# Reading an antibody interface on a Bacillus IDEAL domain protein

An arginine sat at the junction of this binding site, with leucines and aromatic rings on one side and a charged helix and short loop on the other. It belonged to the IDEAL domain-containing protein of Bacillus infantis, the target for an antibody Fv. Every structure and binding outcome described here was computed, and none was measured.

Target sequence: MTINHAGSLKKEYFISYMNLLMKAFECSVDEAKERTFERLFRLNENEMGKETFAQFHLAYQELLKRSKES

Starting Fv: VH: QVQLVQSGAEVKKPGASVKVSCKASGYTFLVYDINWVRQAPGQGLEWMGWITPFFGTANYAQKVQGRVTMTADTSTSTAYMDLRSLRSDDTAVYYCARTDQTDPSSSSRMLDVWGQGTTVTVSS VL: DIVMTQTPLSLSVTPGQPASISCKSSQSLLNKKGYNLLYWYLQKPGQPPQLLIYEVSNRFSGVPDRFSGSGSGTDFTLKISRVEAEDVGIYYCMQSAGLPPTFGQGTKVEIK

Structure prediction before any mutation:
């Protein structure tokens, strides 16, 4: 299945991705955030947009909150 | 074992398109980017772009922007590179290569596993 | 783009003798965390490239200890202490400090 996203990506999608990274690489929330930024946002060629970045940031804050509560 | 297996050689005429596949096995496909690197006969290595399979988003080298589409099929763990409007100078071996993501401190595009290569010949 | 310049472009080496390859970058490869993001690949005849050295000096799994890397900033070196027949091929440096990633022109190593 080929995945293409023409619009903004939602917070839940980023939460899912970062959880997958943390499990696969046994890394922290901060490390997962850094990997996601490097893969998707550092090169501006994909036109992620400011709404998508805001959704990514909200996902990071949610995961950070969850890590403090467990 | 981690492995990338590419589709077979292609012979094309100028103006045609080619779609090269890269099937991954032995690792979690969704968490590693797949890069495409080509090598013209007797020449060095040229990065073409990468795809992040989870999101289906790609970054392209400016030289091929507008002519290339990189996609991933997560159900088959297969990445694709579709190069259109072929020219004779697109004749090359096309490699897929995985970006290693094991060490977060590097934040790098280290290419740790490579496919065997796909020869694309564009003859006028 | 960061330009990677290799010298020499070709080496002809007597078996058992050392070889040295220089790679210079147009910009520093040092990232914010203090790592130089410089890599060495070997492409043996008829094969895809394979990783030899990561982050300047670390040998990748299965790479013999006759291969060593050194350098920092913009100047890097790959050394082979005793060249063997299996070492023939084209050596590339690559940087991932800037985007896009870029490769040197390659250094062809032959046995004479």
């Amino acid at each position: 299945m080929t995945i293409n996203h023409a619009g903004s990506l939602k917070k839940e999608y980023f939460i899912s991705y970062m959880n997958l990274l943390m499990k696969a690489f046994e890394c922290s929330v901060d490390e997962a955030k850094e990997r996601t930024f490097e893969r998707l946002f550092r090169l501006n060629e994909n036109e992620m947009g400011k709404e998508t970045f805001a959704q990514f940031h909200l996902a990071y804050q949610e995961l950070l909150k969850r890590s403090k509560e467990s | 074992q981690v492995q990338l297996v590419q589709s077979g050689a292609e012979v094309k005429k100028p103006g045609a398109s080619v779609k090269v596949s890269c099937k991954a096995s032995g690792y979690t496909f969704l968490v590693y980017d797949i890069n495409w690197v080509r090598q013209a006969p007797g020449q060095g290595l040229e990065w073409m772009g990468w795809i992040t399979p989870f999101f289906g988003t790609a970054n392209y080298a400016q030289k091929v922007q507008g002519r290339v589409t990189m996609t991933a099929d997560t159900s088959t763990s297969t990445a694709y590179m579709d190069l259109r409007s072929l020219r004779s100078d697109d004749t090359a071996v096309y490699y897929c290569a995985r970006t290693d993501q094991t060490d977060p401190s590097s934040s790098s595009r280290m290419l740790d596993v490579w496919g065997q290569g796909t020869t694309v010949t564009v003859s006028s | 783009d960061i330009v990677m310049t290799q010298t020499p472009l070709s080496l002809s080496v007597t078996p058992g003798q050392p070889a040295s390859i220089s790679c210079k970058s147009s910009q520093s490869l040092l990232n914010k965390k203090g790592y130089n993001l410089l890599y060495w690949y070997l492409q043996k005849p008829g094969q895809p490239p394979q990783l030899l050295i990561y982050e300047v000096s670390n040998r990748f799994s299965g790479v013999p200890d006759r291969f060593s890397g050194s350098g920092s900033g913009t100047d890097f070196t790959l050394k082979i202490s005793r060249v063997e027949a299996e070492d023939v091929g084209i050596y590339y440096c690559m940087q991932s400090a800037g985007l896009p990633p870029t490769f040197g022109q390659g250094t062809k190593v032959e046995i004479k």

Antibody residues carry HC or LC for the heavy or light chain, and unlabelled residues belong to the target. Numbering runs sequentially along each chain and follows no antibody scheme.

In the starting model, that arginine, Arg39, hydrogen-bonded with HC Val31 and HC Gln101, while HC Phe54 and HC Phe55 lay against the hydrophobic face. Each round edited the current lead, the best design up to that point.

## The heavy-chain loops around the target's Arg39

Round 1 tried HC G56R in CDR-H2, where the glycine only grazed Asn4. The edit was predicted to leave binding to the target unchanged, and the starting design remained the current lead. The arginine merely brushed His5, and LC Lys33 picked up a salt bridge to Glu38. The long side chain probably found little to hold at this edge.

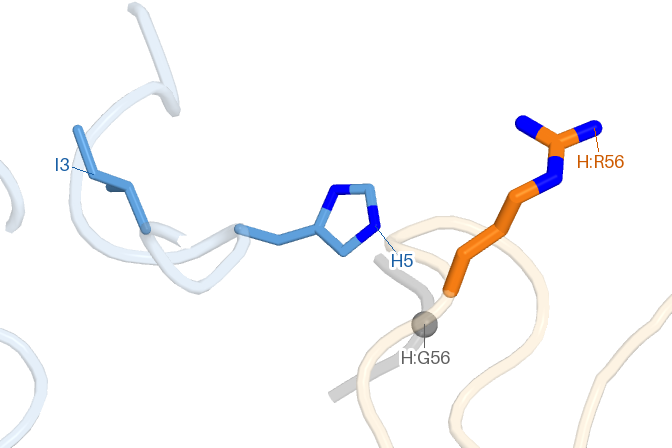
HC G56R near Ile3 and His5, with the old side chain in gray, the new one in orange and target residues in blue. Only one of the repeated predictions is pictured each time, with dashes for its possible hydrogen bonds; only those that persist from model to model count as bonds in the text.

Round 2 made HC D33P, replacing a CDR-H1 aspartate in faint contact with Arg39. Predicted binding remained comparable, and the edit was set aside. Proline rested against Arg39 and HC Asn59 gained a hydrogen bond to Asn44, but HC Gln101 let go of Phe25 and Arg39. The gains and losses may have cancelled.

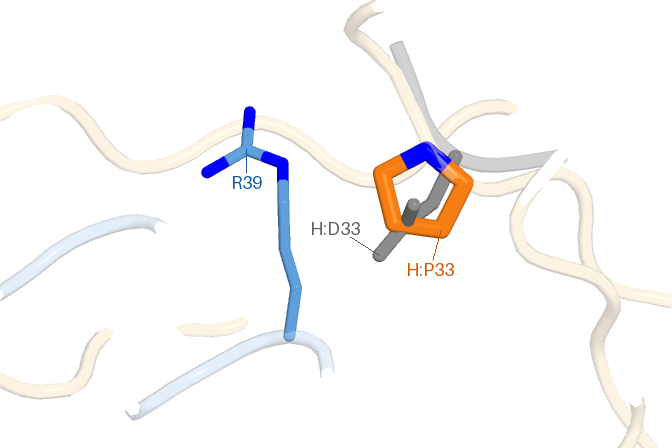
HC D33P beside the target's Arg39.

Round 3 combined HC V31Y + HC A58N + LC K33N. The valine had nestled among Leu20, Leu21, Ala24 and Phe25, the alanine had no stable contact, and the lysine had formed a salt bridge with Glu34. Modelled binding dropped sharply, and the set was discarded. The antibody could no longer be placed reliably on the target. Crowding by the tyrosine and loss of the salt bridge were both plausible causes, but neither was isolated.

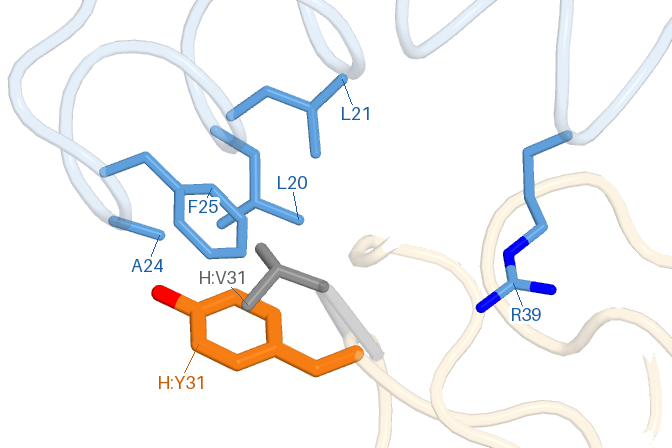
HC V31Y with the target's Leu20, Leu21, Ala24, Phe25 and Arg39.

Round 4 tested HC W50E in CDR-H2, where the tryptophan skimmed Arg39 and Leu43. The edit left computed binding about the same and was not kept. The pose shifted, with the glutamate just reaching Arg42. HC Asp33 formed a salt bridge with Arg39, perhaps offsetting the packing lost at Tyr13, Ala24 and Leu43.

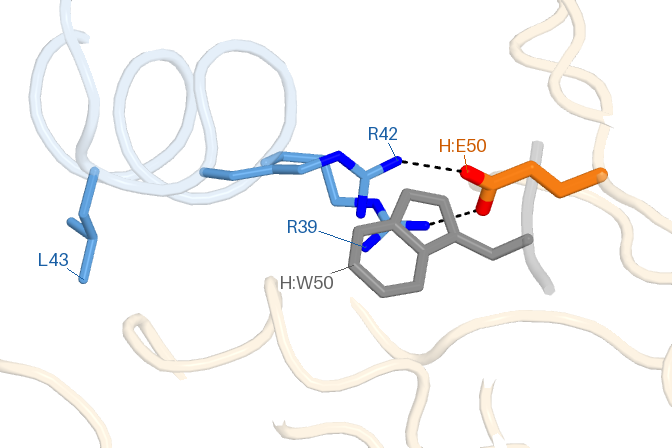
HC W50E among the target's Arg39, Arg42 and Leu43.

## The target's Arg42–Asn44 loop and the helix before it

Round 5 introduced HC N59T at a CDR-H2 asparagine with no steady partner on the target. Predicted binding improved, and this design became the current lead. Threonine sat against Asn44 and hydrogen-bonded to it. Elsewhere, HC Phe55 gained a backbone hydrogen bond to Asn4, and HC Gln101 moved its packing from Phe25 and Arg39 to Arg35 and Glu38. A hydroxyl on a short, branched side chain seemed well suited to meeting Asn44.

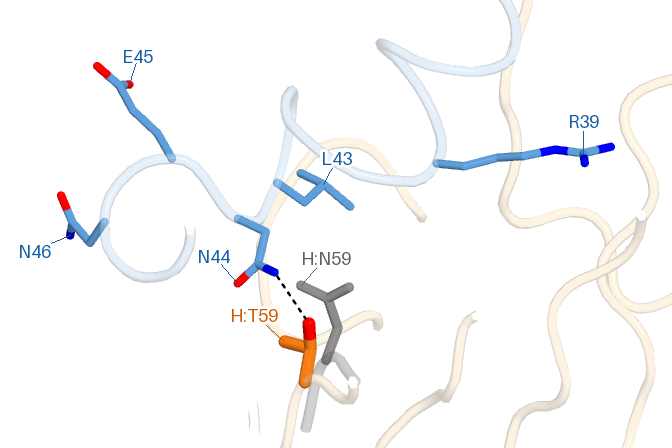
HC N59T facing the target's Leu43, Asn44 and Glu45.

Round 6 applied HC T59N + HC Q101N + LC S96T. The threonine had held Asn44, the glutamine had lain along Arg35 and Glu38, and the serine had made a backbone hydrogen bond to Arg42. Expected binding stayed level, so the current lead stood. HC Asn59 now leaned on Leu43, HC Asn101 hydrogen-bonded with Arg35 and Arg39, and LC Thr96 preserved the Arg42 bond. The new contacts may have compensated for releasing Asn44, though the individual effects could not be separated.

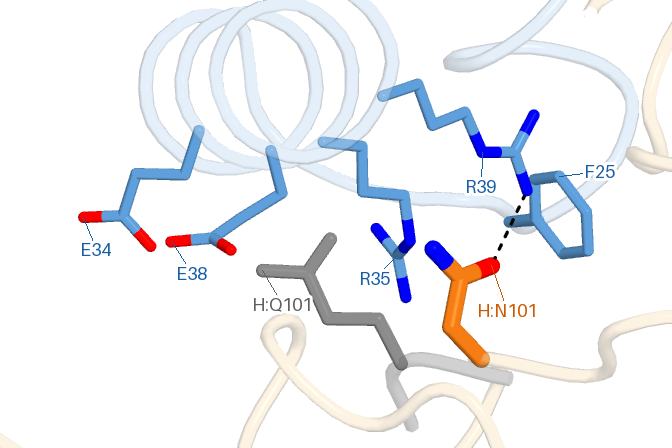
HC Q101N beside the target's Arg35, Glu38 and Arg39.

Round 7 made LC L99V, shortening a CDR-L3 leucine that rested on Leu43. The edit was predicted to weaken binding and was dropped. Valine lay against Arg42 instead, while HC Trp50 lost its packing with Leu43 and HC Thr52 its packing with Leu40. The shorter side chain probably lacked the reach to support this hydrophobic cluster.

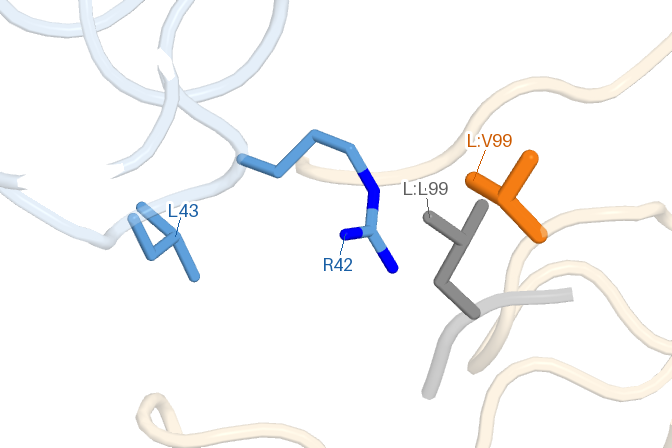
LC L99V next to the target's Arg42 and Leu43.

Round 8 moved next door with LC G98V, at a glycine that lightly touched Leu43. Modelled binding deteriorated, so glycine stayed. Valine made no more of Leu43 than glycine had, while HC Gln101 shifted toward Arg39 and the HC Phe55 bond to Asn4 disappeared. The local contacts did not explain the result, although the loop may have needed glycine's backbone freedom.

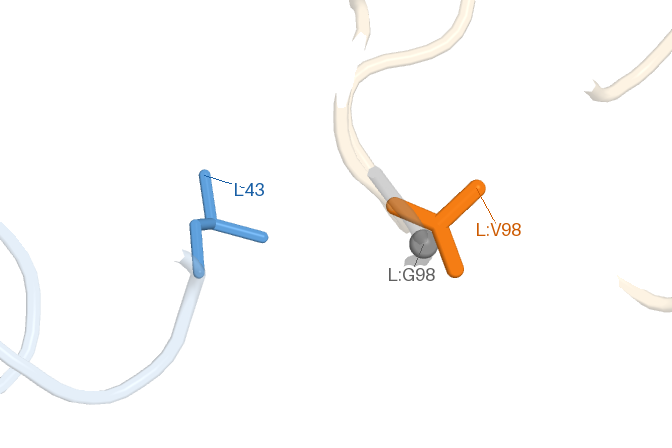
LC G98V near the target's Leu43.

Round 9 tried HC Q101L in CDR-H3, where the glutamine lay against Arg35 and Glu38. Computed binding dropped, and the edit was rejected. Leucine retained the backbone hydrogen bond to Arg35 but moved its packing to Arg39, and HC Phe55 again lost Asn4. This charged helix likely suited a polar amide, whether glutamine or asparagine, better than a hydrocarbon.

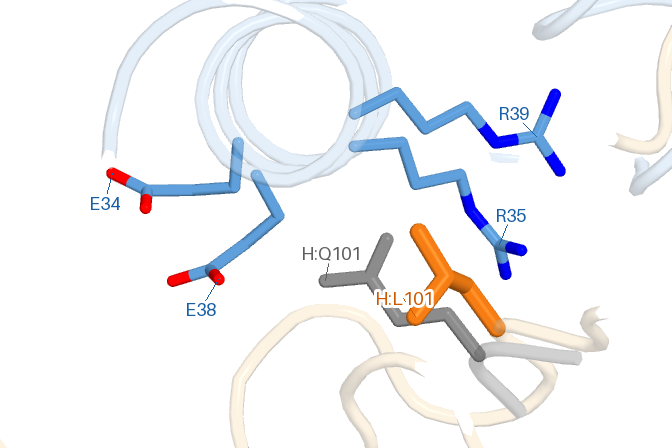
HC Q101L against the target's Glu34, Arg35, Glu38 and Arg39.

## The hydrophobic face and its charged border

Round 10 tested HC F55Y on a CDR-H2 ring surrounded by Leu9, Tyr13, Phe14, Tyr17 and Leu40. The edit was predicted to weaken binding greatly, and phenylalanine stayed. No dependable pose emerged, leaving no new contacts to inspect. Tyrosine adds only a hydroxyl, so the pocket may have had neither the room nor a hydrogen-bond partner for it.

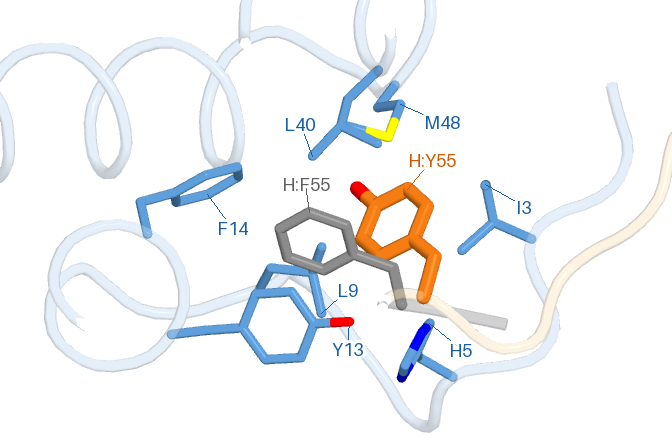
HC F55Y among the target's Leu9, Tyr13, Phe14, Leu40 and Met48.

Round 11 made HC V31A, trimming the CDR-H1 valine that touched Leu20, Leu21, Ala24 and Phe25. Predicted binding improved, and the edit joined the current lead. Alanine kept just the Phe25 contact and the backbone hydrogen bond to Arg39. Although HC Phe55 released Asn4, HC Thr28 now reached Ala24 and HC Arg109 formed a salt bridge with Glu38. A smaller residue may have let the neighbouring loops settle more favorably, outweighing its own lost packing.

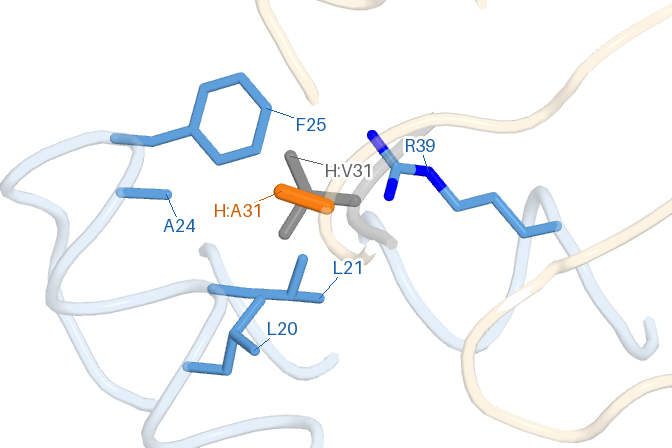
HC V31A with the target's Leu20, Leu21, Ala24, Phe25 and Arg39.

Round 12 introduced HC F54Q, replacing the ring that covered Ser16, Tyr17 and Leu20. Expected binding fell steeply, and the edit was discarded. The modelling could not settle on how the complex fitted together. A flexible, polar glutamine was presumably a poor substitute for a flat, nonpolar surface on this helix.

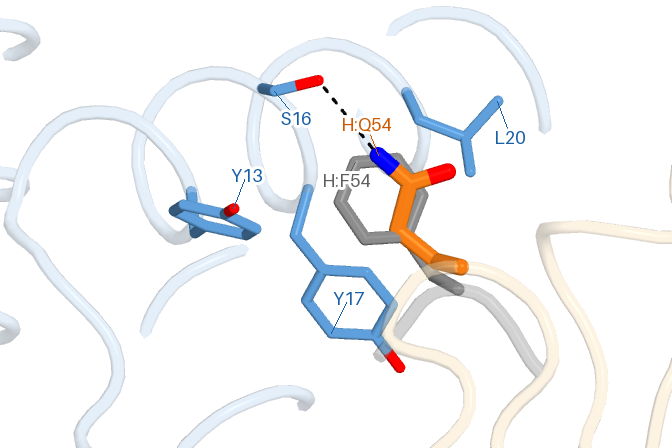
HC F54Q beside the target's Tyr13, Ser16, Tyr17 and Leu20.

Round 13 tried HC R109S at the CDR-H3 arginine that lay against Glu38 and paired with its charge. The edit weakened modelled binding and was not kept. Serine hydrogen-bonded to Arg39, which also gained a salt bridge from HC Asp33 but lost its bond with HC Ala31. That rearrangement apparently could not repay the loss at Glu38.

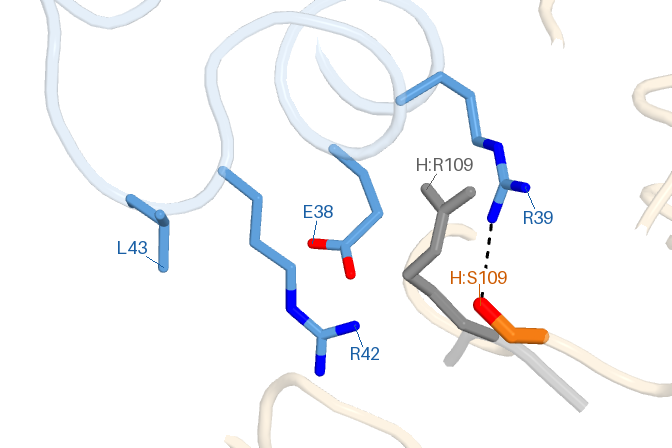
HC R109S near the target's Glu38, Arg39, Arg42 and Leu43.

Round 14 combined HC Y32D + HC G56K + HC T59D. The tyrosine had rested on Phe25, the glycine had grazed Asn4, and the threonine had hydrogen-bonded to Asn44. Computed binding deteriorated severely, leaving the current lead in place. HC Asp32 scarcely reached Phe25, HC Lys56 found no stable partner, and HC Asp59 traded Asn44 for a salt bridge with Arg42. Lost aromatic packing and the lost hydrogen bond could both have contributed, but no single edit could be blamed.

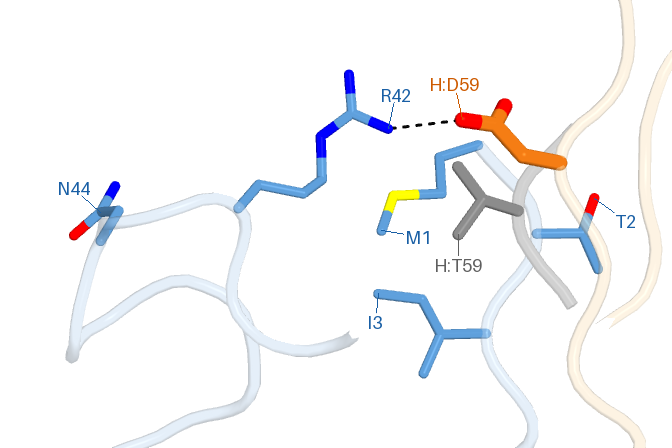
HC T59D with the target's Met1, Arg42 and Asn44.

Round 15 applied HC F55Y to the current lead, whose phenylalanine contacted Leu9, Tyr13, Phe14, Tyr17 and Leu40. Predicted binding dropped sharply, as in round 10, and the edit was rejected. This time there was a pose to read. Tyrosine touched Leu9, Leu40 and Met48 but no longer packed with the aromatic residues, and HC Phe54 lost Leu20. That supported the idea that the pocket accommodated a hydroxyl poorly.

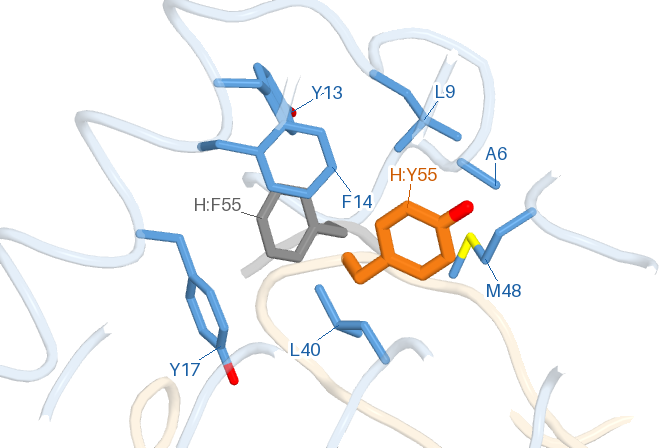
HC F55Y with the target's Leu9, Tyr13, Phe14, Tyr17, Leu40 and Met48.

## Around the target's Leu43, Met48 and Glu38

Round 16 made LC L99F, at a leucine that by then only brushed Leu43 and Asn44. The edit was predicted to leave binding essentially unchanged and was not carried forward. Phenylalanine settled against Leu43 with no other contact changes. Taken with the valine result, this suggested that the position needed reach but gained little from extra bulk.

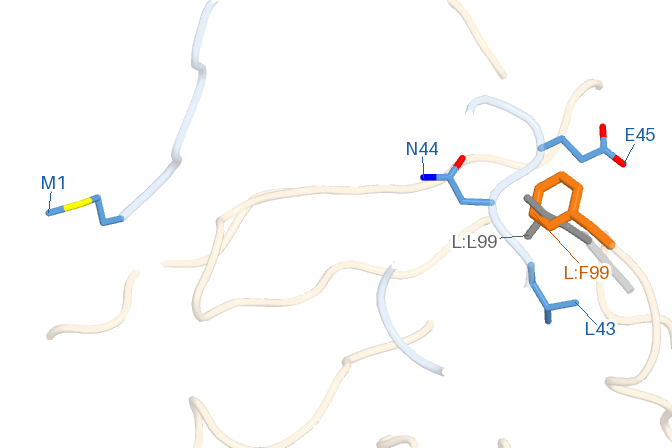
LC L99F near the target's Met1, Leu43, Asn44 and Glu45.

Round 17 combined HC T57I + LC S96T + LC P101F. The threonine had skimmed Asn4, Leu9 and Leu40, the serine had made a backbone hydrogen bond to Arg42, and the proline had no lasting contact. Modelled binding improved, and all three edits entered the current lead. HC Ile57 met Met48, LC Phe101 met Leu43, and LC Thr96 kept the Arg42 bond. CDR-H3 gained hydrogen bonds to Arg39, while some packing at Leu20, Ala24 and Glu38 was lost. Covering more nonpolar surface was a likely benefit, though the credit belonged to the set.

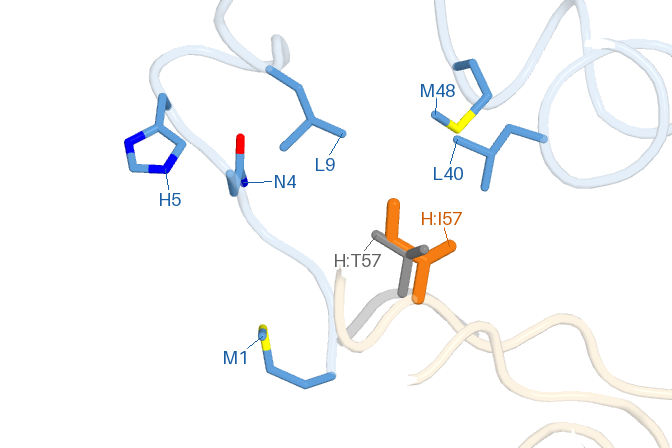
HC T57I among the target's Asn4, Leu9, Leu40 and Met48.

Round 18 tested HC S107G at a CDR-H3 serine in glancing contact with Glu38. Expected binding stayed level, and the serine was retained. Glycine lightly touched Glu38 and Arg42. CDR-H1 regained packing with Leu20, Ala24 and Phe25, while HC Ser106 lost its packing with Glu34. The removed side chain probably contributed little.

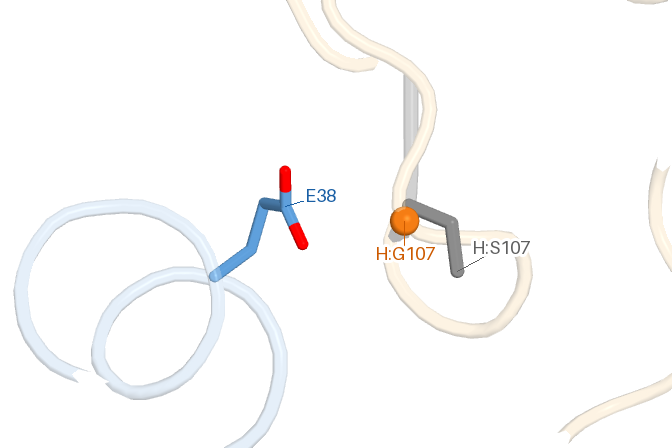
HC S107G beside the target's Glu38.

## The whole interface

The best design overall came from round 17 and carried HC V31A + HC T57I + HC N59T + LC S96T + LC P101F. Its predicted binding was far better than that of the starting Fv, and its interface was modelled with confidence.

Final Fv: VH: QVQLVQSGAEVKKPGASVKVSCKASGYTFLAYDINWVRQAPGQGLEWMGWITPFFGIATYAQKVQGRVTMTADTSTSTAYMDLRSLRSDDTAVYYCARTDQTDPSSSSRMLDVWGQGTTVTVSS VL: DIVMTQTPLSLSVTPGQPASISCKSSQSLLNKKGYNLLYWYLQKPGQPPQLLIYEVSNRFSGVPDRFSGSGSGTDFTLKISRVEAEDVGIYYCMQTAGLPFTFGQGTKVEIK

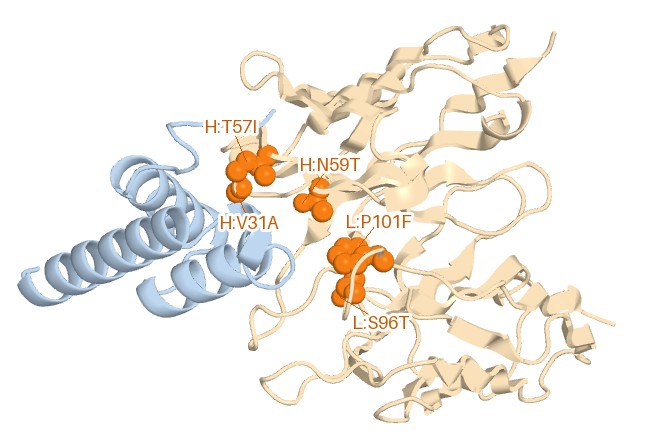
The whole final complex, with the target in pale blue, the binder in pale orange and side chains that differ from the start as orange spheres.

Above all, the predictions favored nonpolar aromatic rings on the hydrophobic face: HC Phe54 over Ser16, Tyr17 and Leu20, and HC Phe55 among Leu9, Tyr13, Phe14, Tyr17 and Leu40. Nearby, they favored a small residue at HC 31 that preserved the backbone bond to Arg39, with HC Tyr32 remaining against Phe25.

Along the charged helix, they favored a polar amide at HC 101 and an arginine at HC 109 to pair with Glu38. At the adjoining loop, threonine at HC 59 suited Asn44, and leucine or phenylalanine at LC 99 suited Leu43. Hydrophobic residues at HC 57 and LC 101, facing Met48 and Leu43, were favored as a group with LC Thr96.

The predictions argued against adding polarity at HC 54 or HC 55, placing leucine at HC 101, cutting HC Arg109 down to serine, or putting valine at LC 98 or LC 99. New charges at HC 50 and HC 56 brought no predicted gain.